# Side-chain swaps in a minibinder against a Nonomuraea anti-sigma factor antagonist

Target, an anti-sigma factor antagonist from Nonomuraea (possibly one domain of it): MTTGRTDRAGDRTDVATHQRAGAGQRASREEASMPSQPMSNDPPPLRLSVRAAPPGQVVAIHGALDLNTATRLEHEVVKVCRQQNPPLVIMDMSGVEFCDSSGLSSLVRVWRQIDRDGGALALIGLHGTCEQLLRRTGLLGRIFPTHPTLAQAQEALARTRR

Starting minibinder: MSLEESIRIFEEELKRLEEEMERLAKDLPEEDQEDVRLDQKDFRGFAKSLLRRGFTLDDVEFFMRTHREKLIEKIEELKRENQ

In silico complex, binder last:
């Protein structure tokens, strides 16, 4: 029963553990927290998933990295950093469809958090505008090491663990 | 220091860097000179975003040094390719 322990910080805390047994109708009530509303006018919101990828973890990112999504990415990485000491993180950027200067600054803040905790960050799946921004700003390679495959990123992180 | 003052100081420093890079790239084909200008434009947007999000001038200076080093490497590579 230990599901997303982050739920209360979010919103679905409480009582009797909120087992949503039936579907439909009940959702109508506590919903304010449910993102079932029609999309306003934007691309889908940022989606993040985390899975083990020894020696570290993969954070897979889908959607846009911009001012509207920056805080959510940063918060999720903090959680990942708390699950492993030092944190070894591979960010899978293959689902990133848009990235601007605010999104890039969010990646920098993520990198600083991981580096501050003594860890290492590697990127895979870079393409499109995010790759262009990283190359044009000079961040690719030195600050953000990149690799063609997950296996190569895992191997690189294993070497930095010493 | 206020955000506006930080931006003003940054703009002066960035202008000096941009002028340095233009001098280094001046003998490249125009296509390559434009590519260098795009790199600088993108860095300017990134650095302003850092300042607006509360990064300090010291943070921006760190990234500016990295950007400068990478751009010099790129210009030197382009020069070799044009010889």

All structures and binding effects described here were predicted by computation, not measured.

## Step 1: F55Y+F63W

Binder loop residue F55 lay against target V108, R109 and R112, while F63 in helix 3 touched target V108, W111, L139 and I143. With F55Y+F63W, the predicted binding was far looser than the starting design's. No reliable bound arrangement emerged. The larger rings may have crowded the area around target V108.

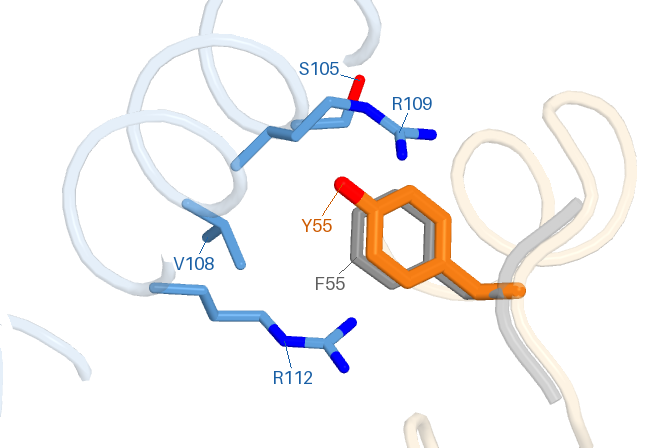
F55Y overlaid on the starting pose, with the old side chain gray, the new one orange and target S105, V108, R109 and R112 blue. These views use one predicted model apiece and draw its polar contacts as dashes; the text follows the consensus of the predictions, so the two can differ.

## Step 2: D35S+F55I

Binder D35 in helix 2 made a salt bridge and a backbone hydrogen bond with target R136, and F55 covered target V108, R109 and R112. For D35S+F55I, predicted affinity declined sharply, and the binder's placement became uncertain. Losing either the charge or the flat ring could have been responsible.

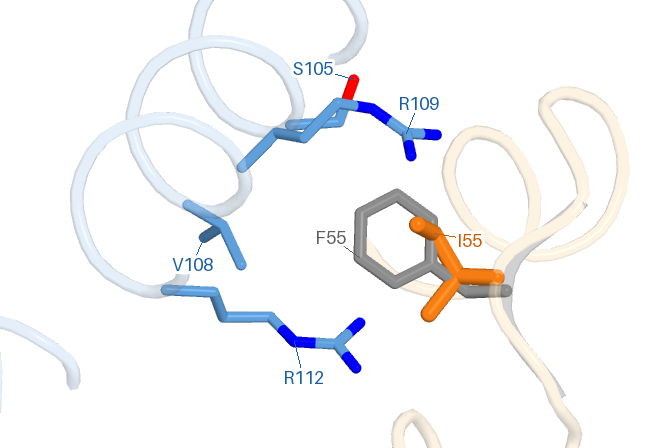
F55I overlaid on the starting pose, beside target V108, R109 and R112.

## Step 3: D42V+F46L

In binder helix 2, D42 touched target L133 and formed a salt bridge with R136, while F46 contacted target L104, V108, T137 and L139. D42V+F46L was a large predicted gain for binding and became the incumbent.

V42 still lay against target L133 and R136, and L46 met L104, S105 and T137. Binder T66 reached target L139, though binder F62 left W111. Compact nonpolar side chains may have seated the helix better, but the two swaps were not separated.

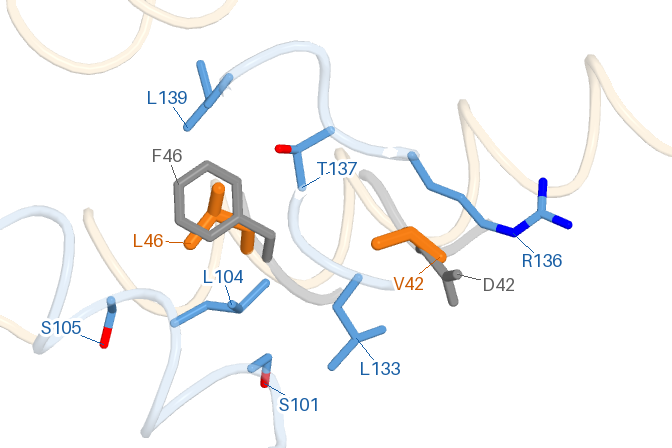
D42V+F46L among target L104, S105, L133, R136 and T137.

## Step 4: L38E+H67M

Binder L38 in helix 2 rested on target R136, and H67 in helix 3 hydrogen-bonded to the backbone of target T137. The computed affinity of L38E+H67M came out far behind the incumbent's.

E38 only grazed the arginine, M67 touched T137 without the hydrogen bond, and binder F63 lost target I143. The new charge apparently did not make up for the lost packing and backbone bond.

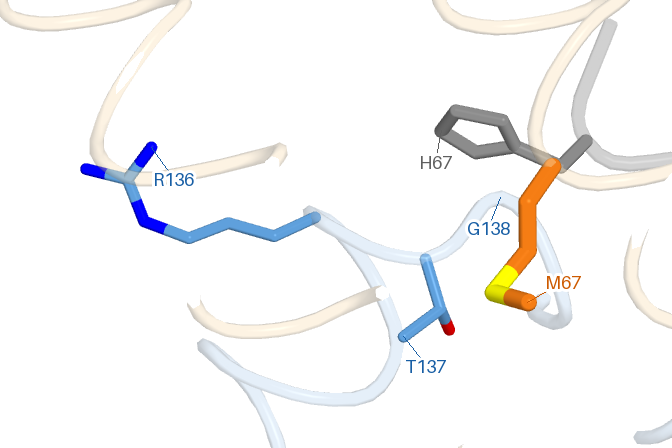
H67M near target R136, T137 and G138.

## Step 5: S49D+F63Y

Binder S49 in helix 2 hydrogen-bonded to target S105, and F63 sat among target V108, W111, L139 and I143. After S49D+F63Y, the modelled interface was plausibly much less stable.

D49 kept the bond to target S105, but binder R53 lost its own, and Y63 no longer touched target L139. The carboxylate may have disturbed the bonding around the serine, or the hydroxyl may have suited the nonpolar patch poorly.

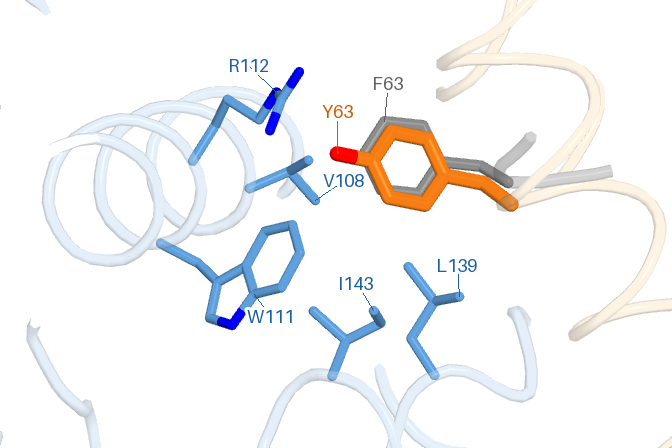
F63Y beside target V108, W111, L139 and I143.

## Step 6: D35E+V42H

Binder D35 paired with target R136, and V42 touched target L133 and R136. D35E+V42H was predicted to bind far more loosely than the incumbent, and no trustworthy complex was obtained. A longer acid or a bulkier, polar ring could have upset the fit around the arginine.

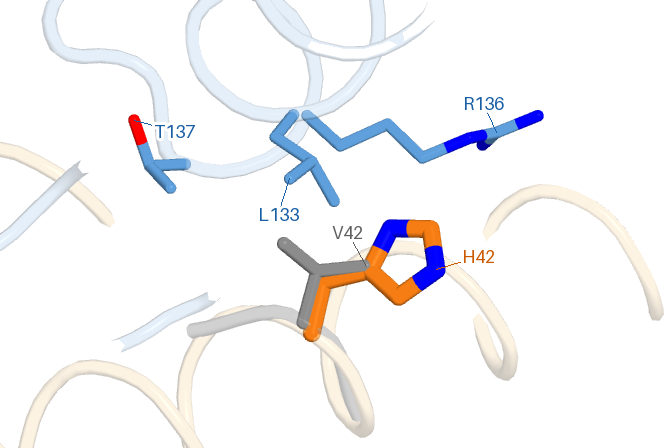
V42H overlaid on the incumbent's pose, near target L133, R136 and T137.

## Step 7: L50F+E69Q

Binder L50 in helix 2 contacted target S105 and V108, while E69 in helix 3 formed a salt bridge with target R142. For L50F+E69Q, expected affinity fell steeply.

F50 kept the same partners, but neutral Q69 hardly reached R142. Binder L46 gained target S101, while binder F63 and T66 both lost target L139. The missing salt bridge or the bulkier ring may have loosened helix 3.

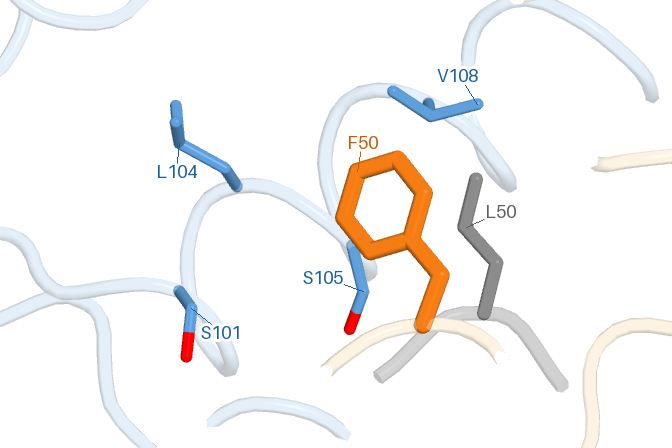
L50F near target S101, L104, S105 and V108.

## Step 8: D59E+F63I

In binder helix 3, D59 formed a salt bridge with target R112, and F63 touched target V108, W111, L139 and I143. D59E+F63I was a predicted gain for binding and became the incumbent, retaining D42V+F46L.

E59 lay along target R112 and formed salt bridges with both it and R116, while I63 kept only target L139. Glutamate's longer reach may have helped, as may reduced bulk at 63, but neither swap was tried alone.

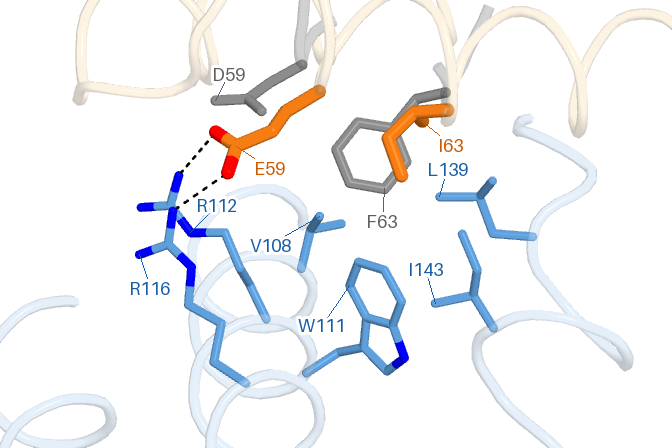
D59E+F63I beside target V108, W111, R112, R116 and L139.

## Step 9: E69G+K74R

Binder E69 paired with target R142, while K74, also in helix 3, sat near the like charge of target R136. The predicted affinity of E69G+K74R came out well behind the incumbent's, with no dependable binding geometry. Glycine removed the acid and may have weakened the helix, while arginine retained the potential repulsion.

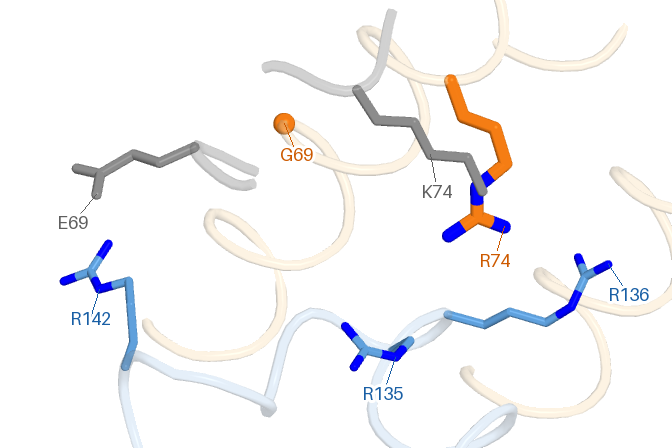
E69G+K74R near target R135, R136 and R142.

## Step 10: L50M+H67E

Binder L50 touched target S105 and V108, and H67 bonded to the backbone of target T137. After L50M+H67E, the modelled interface was plausibly far less stable, and its arrangement was unresolved. Like the methionine of step 4, glutamate lacks histidine's hydrogen-bond donor, which may have mattered, although L50M could also have contributed.

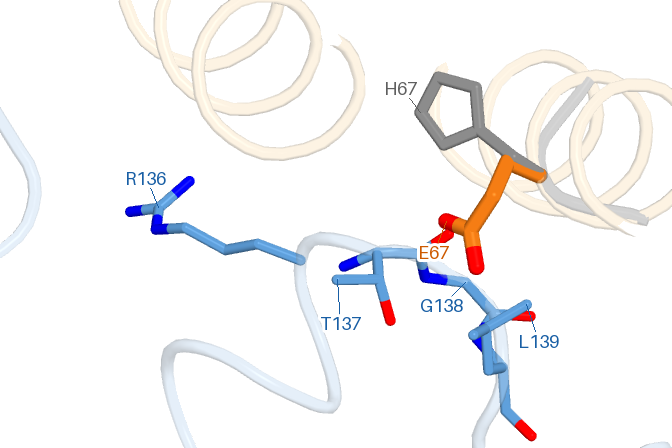
H67E overlaid on the incumbent's pose, near target T137, G138 and L139.

## Step 11: G45L+K70T

Binder G45 in helix 2 just brushed target S101, and K70 in helix 3 rested on target G138. G45L+K70T was predicted to bind about as tightly as the incumbent, which stayed in place.

L45 still made little contact. T70 added hydrogen bonds to target R142 and the G138 backbone. The contacts did not explain why these brought no gain.

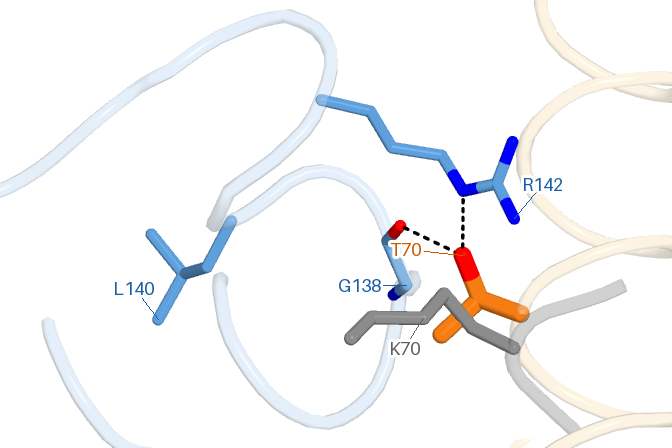
K70T beside target G138, L140 and R142.

## Step 12: L50E+E59W

Binder L50 lay against target S105 and V108, while E59 paired with target R112 and R116. For L50E+E59W, computed affinity dropped heavily.

E50 hydrogen-bonded to target S105 but left V108. W59 touched target V108, W111 and R112 without the salt bridges. Binder R53 lost its bonds to target S105 and S106, and binder F55 lost V108. The swaps probably put a charge where nonpolar packing was needed, and the reverse.

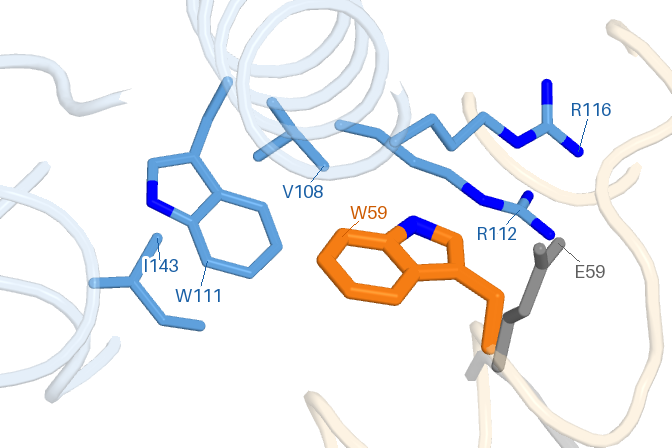
E59W among target V108, W111, R112 and R116.

## Step 13: R53Q+K70H

Binder R53 in helix 2 formed a salt bridge with target E74 and hydrogen bonds with S102, S105, S106 and R109, whose positive charge lay close by. Binder K70 touched target G138. R53Q+K70H made little predicted difference to binding and was not carried forward.

Q53 kept only target S105 and R109, while H70 added bonds to the backbone of target R135 and R136. Those bonds, or relief of the repulsion, may have offset the losses.

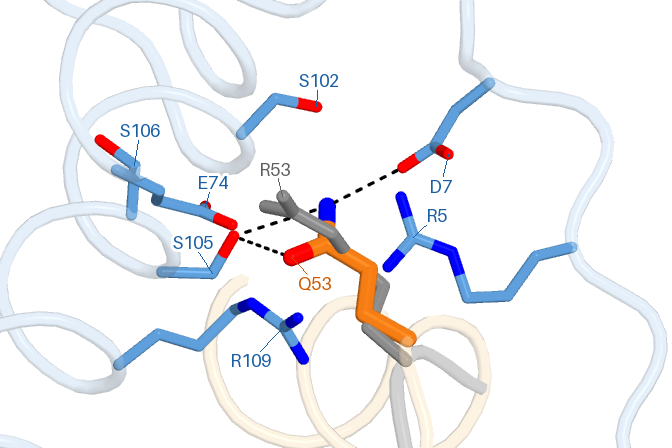
R53Q near target E74, S102, S105, S106 and R109.

## Step 14: D35Q+G54V

Binder D35 held target R136 through a salt bridge and a backbone hydrogen bond, while loop residue G54 skimmed target R109 and R112. The expected affinity of D35Q+G54V came out far behind the incumbent's.

Q35 kept only a hydrogen bond, and V54 scarcely touched the target. Binder F43 gained target T137, but binder R53 lost S106, and binder I63 and T66 lost L139. The missing charge or a strained loop may have shifted the helices.

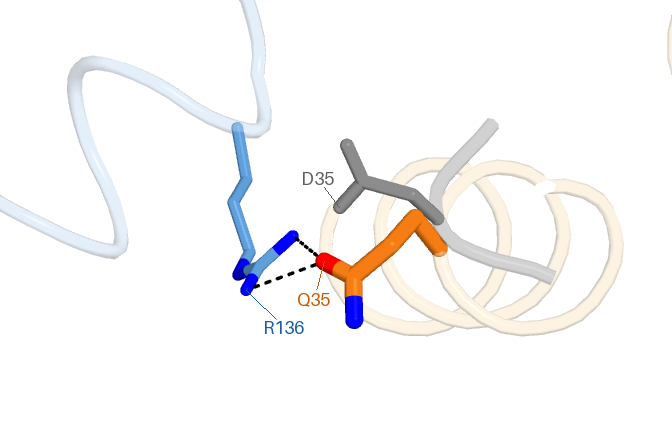
D35Q beside target R136.

## Step 15: D35E+V42D

Binder D35 paired with target R136, and V42 lay against target L133 and R136. After D35E+V42D, the modelled interface was plausibly much less stable, and the binder could not be placed reliably. V42D undid part of step 3, while D35E recurred from step 6, so either the returning charge or the longer acid could have been at fault.

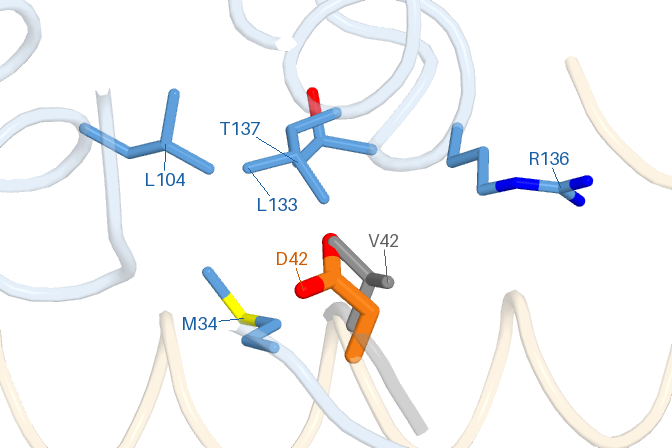
V42D overlaid on the incumbent's pose, near target L133, R136 and T137.

## The resulting design

The best design carried D42V+F46L+D59E+F63I and was predicted to bind far better than the starting one, through a confidently modelled interface.

Final sequence: MSLEESIRIFEEELKRLEEEMERLAKDLPEEDQEDVRLDQKVFRGLAKSLLRRGFTLDEVEFIMRTHREKLIEKIEELKRENQ

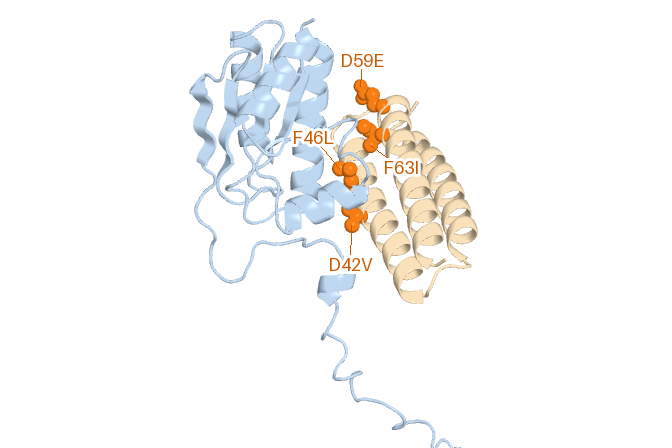
The whole final complex, with the target pale blue, the binder pale orange and the side chains changed from the start as orange spheres.

## What this target wants from a binder

The predictions favored compact nonpolar side chains at the center of the interface: binder V42, L46, L50 and I63, against target L133, L104, V108 and L139. Binder F55 covered the adjoining V108, R109 and R112. Around this center they favored acids facing the target's arginines: D35 and D39 at R136, E59 at R112 and R116, and E69 at R142. They also favored keeping binder L38 against target R136, S49 bonded to S105, and H67 bonded to the T137 backbone. Binder positions 45, 53 and 70 appeared more tolerant.

Since swaps always came in pairs, each preference is an inference. The predictions argued against larger rings at binder positions 55 and 63, polar or charged residues at 42, an acid at 50, and removing the acids at 59 and 69. Every variant that replaced D35, even with glutamate, was predicted to bind much worse.